The target is a cyanobacterial protein annotated as a catechol 2,3-dioxygenase or another enzyme of the lactoylglutathione lyase family. The sequence may cover only one domain.

Target sequence: MKFGHTVIWVDDVVKTVEFYEKAFGLVRRTLLDKGQSIWAEIETGNTTLAFSSSSEAQKLFPGGFHPNDLTQPPPLIQISFITPDVGSAYMRAIGAGAKTLDAPKTQPGGQTIARVRDPNGVLVSLVSG

The site centres on a target helix carrying Gly87, Ser88, Tyr90, Met91, Arg92, Ile94, Gly95 and Ala96. Nearby lie Lys22 on another helix, Thr100 and Lys105 in strands, and Ala103 and Pro104 in a loop. The binder is a nanobody, numbered sequentially along its chain, with binding loops CDR1, CDR2 and CDR3.

Starting nanobody: EVQLVESGGGLVQPGGSLRLSCAASGRTFSIVVMGWFRQAPGQEREFVALILWSDGSTDYSDSAKGRFTISRDNAKNTVYLQMNSLKPEDTGVYFCAAKLRSRLYTLYWGQGTQVTVSS

Co-folded model of the target and the binder:
Amino acid sequence: MKFGHTVIWVDDVVKTVEFYEKAFGLVRRTLLDKGQSIWAEIETGNTTLAFSSSSEAQKLFPGGFHPNDLTQPPPLIQISFITPDVGSAYMRAIGAGAKTLDAPKTQPGGQTIARVRDPNGVLVSLVSG
Amino acid sequence: EVQLVESGGGLVQPGGSLRLSCAASGRTFSIVVMGWFRQAPGQEREFVALILWSDGSTDYSDSAKGRFTISRDNAKNTVYLQMNSLKPEDTGVYFCAAKLRSRLYTLYWGQGTQVTVSS
Repeated sequence: MKFGHTVIWVDDVVKTVEFYEKAFGLVRRTLLDKGQSIWAEIETGNTTLAFSSSSEAQKLFPGGFHPNDLTQPPPLIQISFITPDVGSAYMRAIGAGAKTLDAPKTQPGGQTIARVRDPNGVLVSLVSG
Repeated sequence: EVQLVESGGGLVQPGGSLRLSCAASGRTFSIVVMGWFRQAPGQEREFVALILWSDGSTDYSDSAKGRFTISRDNAKNTVYLQMNSLKPEDTGVYFCAAKLRSRLYTLYWGQGTQVTVSS
């Protein structure tokens, strides 16, 4: 068993991919327009971060779901990016439109961590490794 | 493209104050955020403060909160870092940084200004 990818459902997949490119310097791998929904993949190294349209989630989960929404408390799932320079990555993310939760702080043991929310309200951490 | 020039560094005693300036030139209308970082000898560069261009909101590292204030002069395309209650651990080279509105991941950096807190 290997960890394949994470799927995050969002209202605007193209805008979300553009945010991740501007905020974190990531590169889109796939963007597939399925007519009523869009599927996108972002290159992140050994695994894949994927986004799908909320319209597809409505078909998959007819019993309902809590949509990703920056105006609501974050869901308790966090994606984390490893970077050698957390401070610079944090400033780039804020400039690209991320909302701050925690400015960069060095923890006991030497690891630096910052936290933001993306425009869909997803928790994103930046860690030094 | 922008060019950033820091000034205002120097030698100060513990408990003293300094005000750093960063003047931006070039495509300044595209700036979305400016900030300050510092680097002590043998250490990695660390975040100090930032100010968003859109609404003037600010953010600070834990070490800067309560002692440092970032501000801007809209007419001069200049950001400031007011540093009060300075400590020897604040010693280092202070760099100004900016991000422009674009798809580029790039931060622009100044050359830095030295701050030394020593008795």

Every structure and outcome here is a computer prediction, and none is a measurement of binding. Each step edits the reference, meaning the best design so far, and is compared with it. Edited residues always belong to the nanobody, and the partners they touch belong to the target.

## Step 1

Problem: In CDR3, Ser102 grazes target Lys22, while Leu107 rests on Ser88, Met91 and Arg92. What do p.Ser102His and p.Leu107Phe do?

Solution: The variant ranks far worse, so the starting design remains the reference. No reliable binding pose emerges. A rigid ring at 107 may crowd the helix, but the histidine could also be responsible.

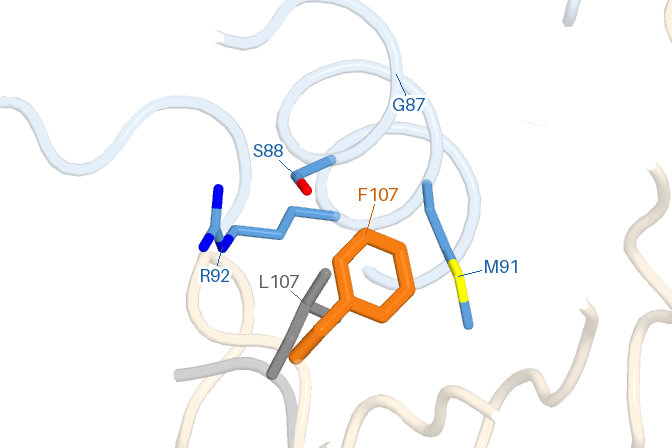
The p.Leu107Phe edit, overlaid on the earlier pose near Ser88, Met91 and Arg92, with the old side chain gray, the new one orange and target residues blue. Each close-up shows one of several predicted models, with close polar atoms joined by dashes; a bond that most other predictions lack is treated as absent in the text.

## Step 2

Problem: Met34 in CDR1 hardly reaches target Met91, and Lys99 in CDR3 lies against Arg92 and Gly95. How do p.Met34Val and p.Lys99Gln fare?

Solution: The modelled interface improves, and both edits enter the reference. Val34 stays peripheral, while Gln99 keeps only the Arg92 contact. Elsewhere, nanobody Arg103 no longer sits near target Arg28, and nanobody Leu104 meets target Lys22. Less repulsion between positive charges is a plausible reason, though neither edit is tested alone.

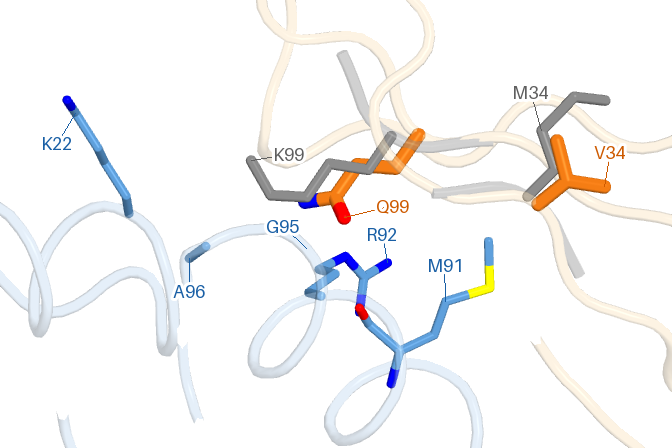
The p.Lys99Gln and p.Met34Val edits near target Met91, Arg92 and Gly95.

## Step 3

Problem: Tyr105 in CDR3 touches target Gly25 and makes a backbone hydrogen bond with Arg92, while Leu107 now meets Ser88 and Arg92. What follows from p.Tyr105Glu and p.Leu107Met?

Solution: The ranking hardly moves, and the reference stands. Glu105 only brushes Arg92, Met107 lies on Ser88 and Met91, and nanobody Gln99 gains a hydrogen bond to the Arg92 backbone. Gains and losses may cancel, and the tyrosine appears replaceable.

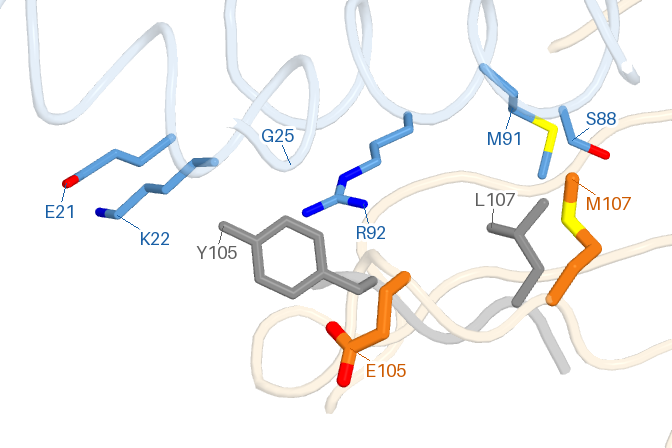
The p.Tyr105Glu and p.Leu107Met edits near target Ser88, Met91 and Arg92.

## Step 4

Problem: Ala97, at the base of CDR3, sits against target Met91, and Tyr105 contacts Gly25 and Arg92. How does the design respond to p.Ala97Phe and p.Tyr105Trp?

Solution: It ranks far worse and is set aside, with no dependable pose to inspect. Both edits add bulk. Since even a methyl group at 97 reaches Met91, a ring there may not fit.

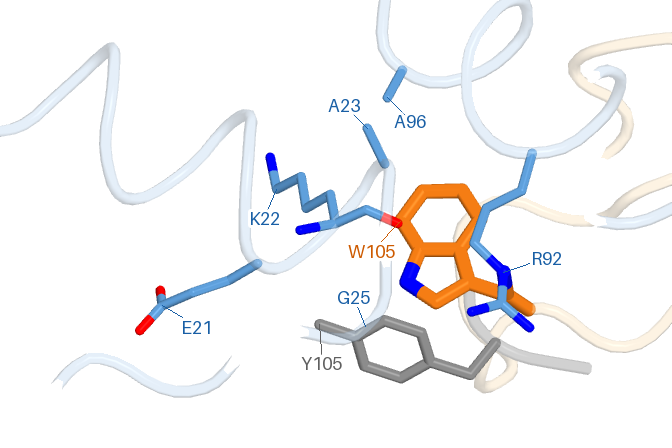
The p.Tyr105Trp edit near target Lys22, Gly25 and Arg92.

## Step 5

Problem: Leu50 in CDR2 contacts target Tyr90 and Ile94, Ala97 meets Met91, and Tyr105 meets Gly25 and Arg92. What is the effect of p.Leu50Trp, p.Ala97Leu and p.Tyr105Phe?

Solution: The modelled interface deteriorates sharply, and the reference is kept. The variant has no trustworthy placement. Larger side chains at 50 and 97 could hold the helix away, although the three edits cannot be separated.

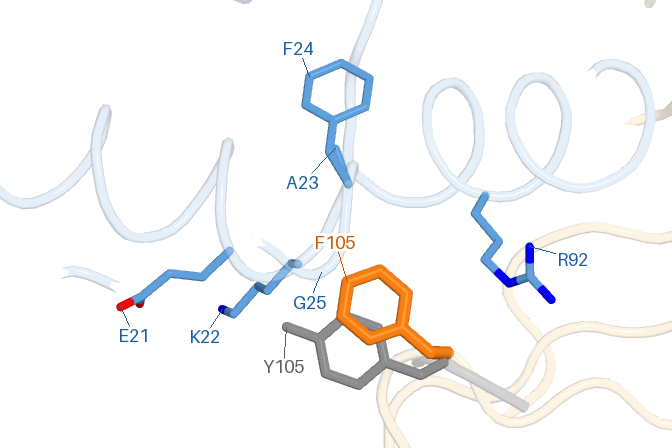
The p.Tyr105Phe edit, overlaid on the earlier pose near target Lys22, Gly25 and Arg92.

## Step 6

Problem: Val34 has only marginal contact with target Met91, while Leu107 leans on Ser88 and Arg92. Where do p.Val34Tyr and p.Leu107Asp leave the design?

Solution: It ranks worse, and neither edit is kept. Asp107 forms a hydrogen bond with Ser88 and a salt bridge with Arg92, Tyr34 stays marginal, and nanobody Leu104 leaves target Lys22. The polar bonds may not repay the cost of stripping water from a charge, or the tyrosine may disturb the nanobody's core.

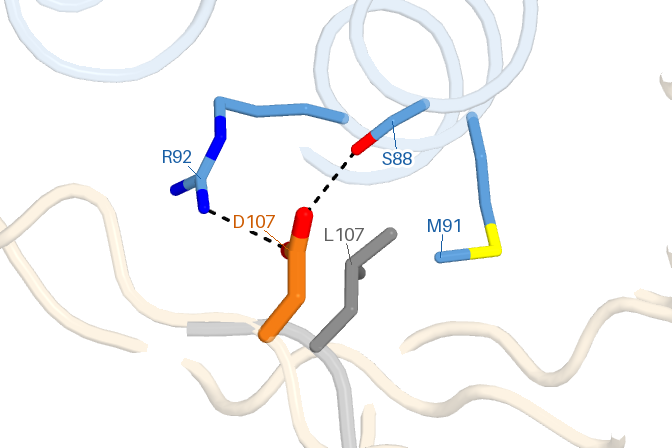
The p.Leu107Asp edit near target Ser88, Met91 and Arg92.

## Step 7

Problem: Asp59 in CDR2 hydrogen-bonds to target Tyr90 and Thr100, and Ala97 touches Met91. What happens with p.Asp59Asn and p.Ala97Leu?

Solution: This pair ranks far worse and is dropped. No convincing pose is found. Asparagine can still form hydrogen bonds, so suspicion falls again on a larger residue at 97, though the lost charge may matter too.

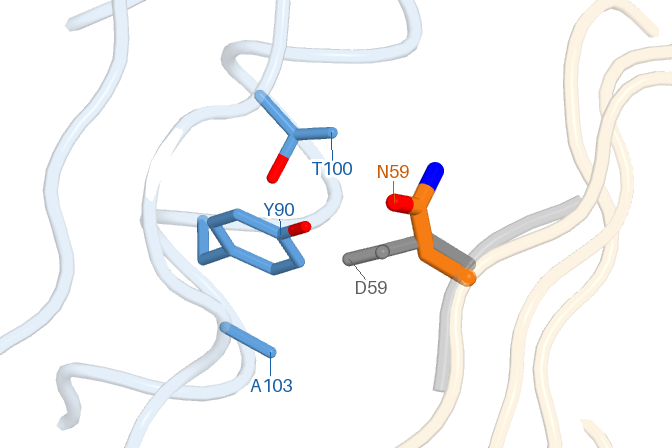
The p.Asp59Asn edit near target Tyr90, Thr100 and Ala103.

## Step 8

Problem: In CDR3, Leu104 touches target Lys22, and Tyr105 contacts Gly25 and Arg92. How do p.Leu104Tyr and p.Tyr105Asn compare?

Solution: The variant ranks about level with the reference, which stays. Tyr104 spans Lys22 and Ala96, while Asn105 merely skims Glu21, Lys22, Gly25 and Arg92. This edge of the site seems tolerant, or one ring may compensate for the other.

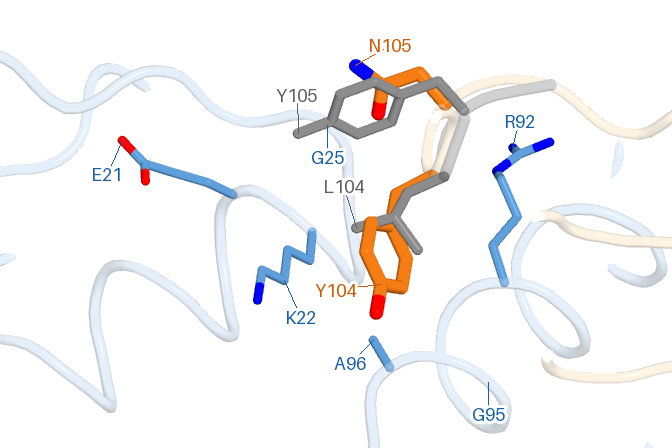
The p.Leu104Tyr and p.Tyr105Asn edits near target Lys22, Arg92 and Ala96.

## Step 9

Problem: Val33 in CDR1 sits on target Met91 and Gly95, and Leu107 on Ser88 and Arg92. What comes of p.Val33Leu and p.Leu107Tyr?

Solution: A steep deterioration of the modelled interface leaves the reference in place. The pose becomes uncertain, as it does with phenylalanine at 107. A ring there may be awkward, or the longer Leu33 may crowd the helix.

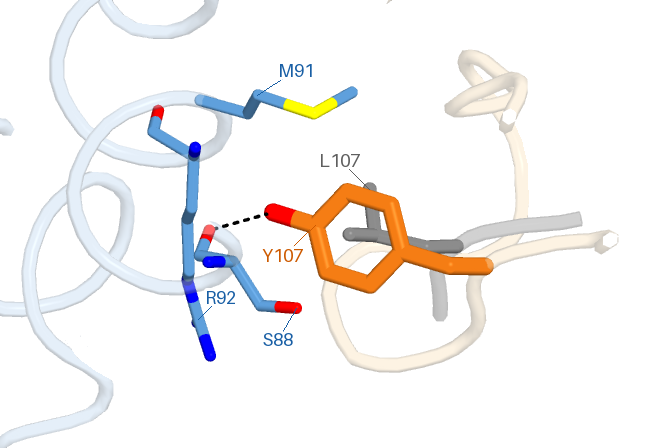
The p.Leu107Tyr edit near target Ser88, Met91 and Arg92.

## Step 10

Problem: Gln99 rests against target Arg92, which Leu107 also touches along with Ser88. What do p.Gln99Leu and p.Leu107Met bring?

Solution: The design ranks better and becomes the reference. Leu99 stays on Arg92, Met107 covers Ser88 and Met91, and nanobody Tyr105 shifts from target Gly25 to Ala96. Leucine plausibly suits the hydrocarbon stem of the arginine, while flexible methionine can settle against Met91. Met107 brings no net gain in step 3, which points tentatively to Leu99 or the pairing.

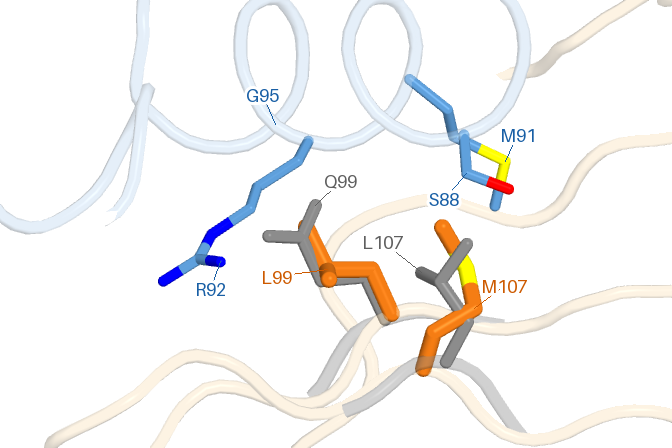
The p.Gln99Leu and p.Leu107Met edits near target Ser88, Met91 and Arg92.

## Step 11

Problem: In CDR1, Val32 touches target Gly95 and Gly35 grazes Met91, while Leu50 meets Tyr90 and Ile94. How do p.Val32Tyr, p.Gly35Lys and p.Leu50Phe perform?

Solution: They rank far worse together, and none is retained. No credible pose remains. All three add volume, and lysine at 35 could force a charge against nonpolar Met91.

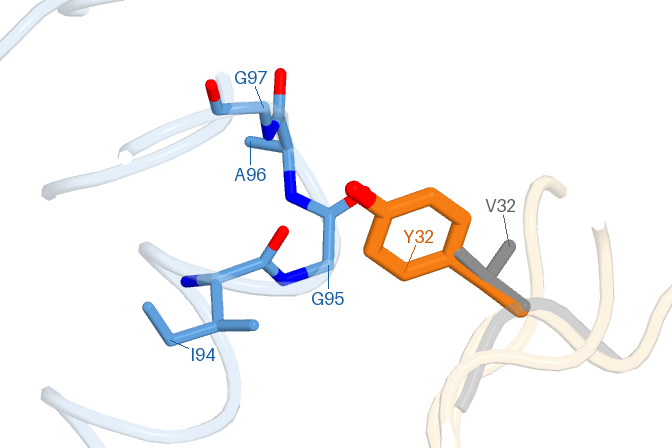
The p.Val32Tyr edit, overlaid on the earlier pose near target Ile94, Gly95 and Ala96.

## Step 12

Problem: Gly35 barely reaches target Met91, Ala97 presses on it, and Leu99 contacts Arg92. What results from p.Gly35Ala, p.Ala97Gly and p.Leu99Met?

Solution: The modelled interface deteriorates greatly, so the reference holds. Ala35 now meets Met91 as Gly97 largely lets go, Met99 spreads over Met91, Arg92 and Gly95, and nanobody Met107 loses target Ser88. These contacts do not explain so large a drop, though glycine might loosen the base of CDR3.

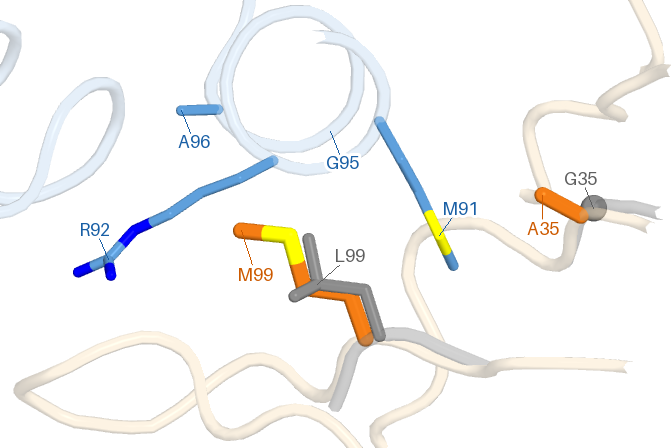
The p.Leu99Met and p.Gly35Ala edits near target Met91, Arg92 and Gly95.

## Step 13

Problem: Leu52 in CDR2 lies on target Ile94, while Thr106 in CDR3 has no lasting target contact. What do p.Leu52Arg and p.Thr106Lys change?

Solution: The variant ranks far worse and is discarded. Arg52 still touches Ile94, Lys106 finds no steady partner, and nanobody Arg45 loses its salt bridge to target Asp85. Arginine may be a poor match for isoleucine, and added positive charge may be unwelcome at a site bearing Lys22 and Arg92.

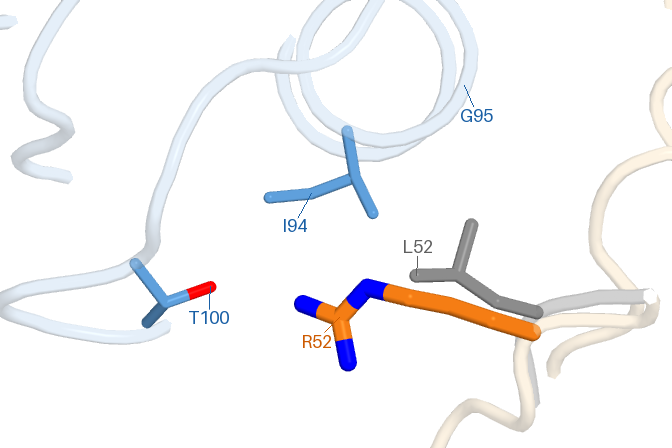
The p.Leu52Arg edit near target Ile94, Gly95 and Thr100.

## Step 14

Problem: Gly35 and Ala97 both face target Met91, the first only just touching it. What is the outcome of p.Gly35Glu and p.Ala97Ser?

Solution: The design ranks far worse, and the reference is unchanged. The model cannot place this variant reliably. Both edits bring polar groups toward the methionine, probably spoiling a snug, nonpolar fit.

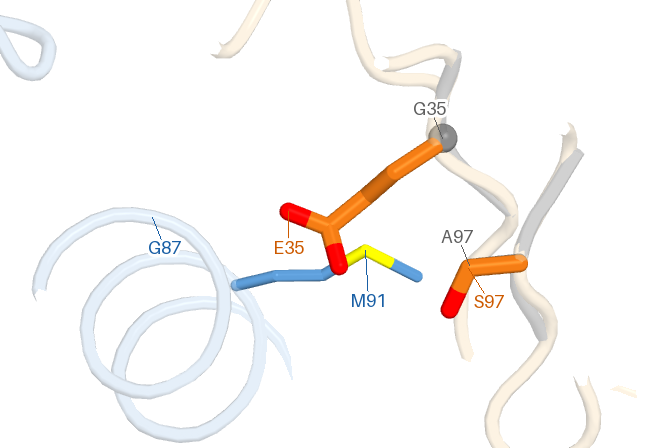
The p.Gly35Glu and p.Ala97Ser edits, overlaid on the earlier pose near target Gly87 and Met91.

## Step 15

Problem: Val32 touches target Gly95, Ser54 in CDR2 has no stable partner, and Tyr105 now lies on Lys22 and Ala96. How do p.Val32Gln, p.Ser54Gly and p.Tyr105Glu fare?

Solution: The modelled interface improves, and all three join the reference. Gln32 keeps the Gly95 contact and adds a hydrogen bond to its backbone, perhaps capping the end of the helix. Gly54 has no steady contact, and Glu105 only brushes Arg92. Nanobody Leu99 gains target Met91, and nanobody Leu104 gains target Ala96.

The new hydrogen bond is a likely contributor, though it is not isolated. The salt bridge from nanobody Arg45 to target Asp85 disappears here too, so it seems dispensable.

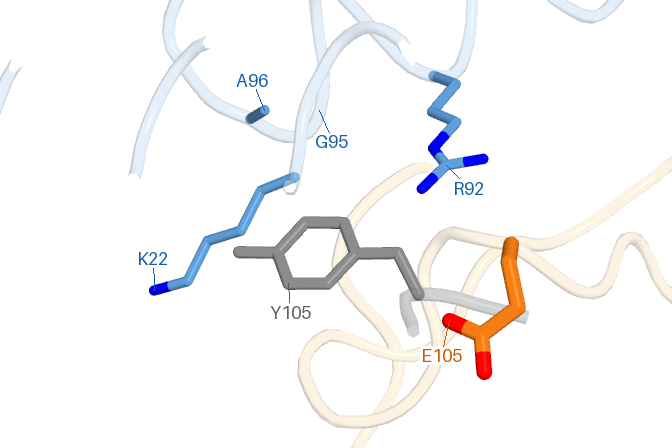
The p.Tyr105Glu edit near target Lys22, Arg92 and Ala96.

## Step 16

Problem: Val33 contacts target Met91, and Leu99 spans Met91 and Arg92. What follows from p.Val33Thr and p.Leu99Tyr?

Solution: The pair ranks far worse and is not adopted. Thr33 still meets Met91, but Tyr99 keeps only Arg92, and nanobody Leu104 loses target Ala96. A hydroxyl at 33 and a ring at 99 may both degrade the nonpolar cover around Met91.

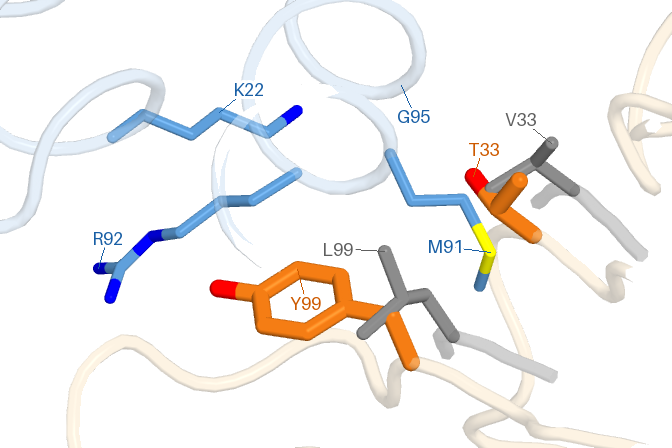
The p.Leu99Tyr and p.Val33Thr edits near target Met91, Arg92 and Gly95.

## Step 17

Problem: Leu50 lies across target Tyr90, Met91 and Ile94, while Asp59 hydrogen-bonds to Tyr90 and touches Thr100. What do p.Leu50Arg and p.Asp59Ser do?

Solution: The modelled interface deteriorates severely, and the reference stays. Arg50 hydrogen-bonds to Tyr90 and Thr100 while still touching Met91 and Ile94, and Ser59 keeps only the Tyr90 bond. The new bonds probably cannot offset a positive charge on this nonpolar patch, especially with the aspartate gone.

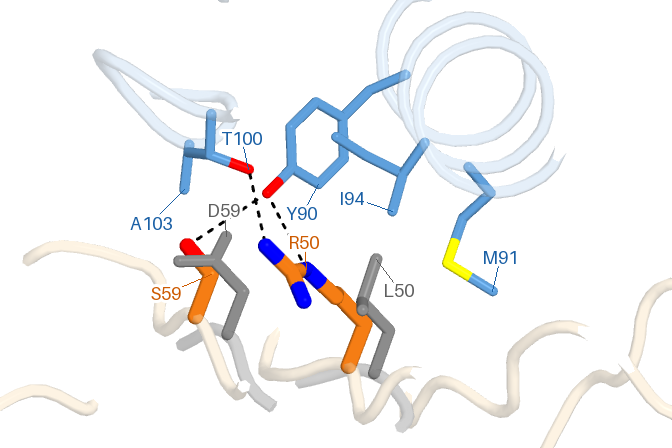
The p.Leu50Arg and p.Asp59Ser edits near target Tyr90, Ile94 and Thr100.

## What the predictions favor

The best design comes from step 15. It ranks far better than the start and has a confidently modelled interface, carrying p.Val32Gln, p.Met34Val, p.Ser54Gly, p.Lys99Leu, p.Tyr105Glu and p.Leu107Met.

Final nanobody: EVQLVESGGGLVQPGGSLRLSCAASGRTFSIQVVGWFRQAPGQEREFVALILWGDGSTDYSDSAKGRFTISRDNAKNTVYLQMNSLKPEDTGVYFCAALLRSRLETMYWGQGTQVTVSS

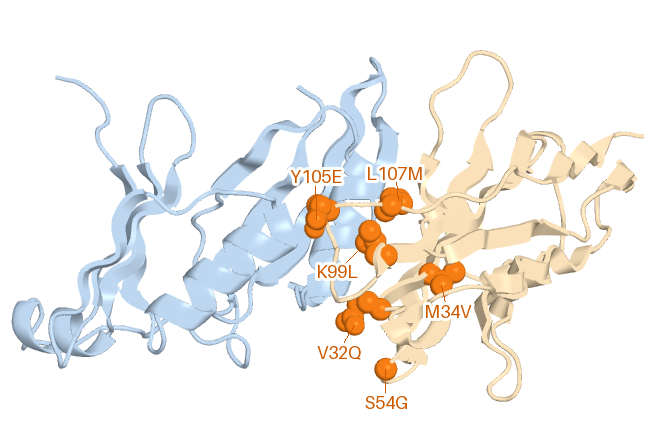
The final complex, with the target pale blue, the nanobody pale orange and side chains that differ from the start as orange spheres.

The predictions favor a close, nonpolar fit around target Met91, supplied by nanobody Val33, Phe37, Leu50, Leu99 and Met107. Nanobody Leu50 and Leu52 cover target Ile94, and framework Phe47 lies on target Tyr90, Ala103 and Pro104. Polar partners belong at the rim: nanobody Gln32 for the target's Gly95 backbone, Asp59 for its Tyr90, and Asp62 for its Lys105. Nanobody position 105 tolerates smaller polar residues.

Because edits always come in groups, the cautions are inferences. The predictions favor keeping nanobody Gly35 and Ala97, since every variant altering either ranks far worse. They argue against rings at 50, 99 and 107, arginine at 50 or 52, and trading nonpolar contact along the target helix for charged side chains, even when those form new bonds.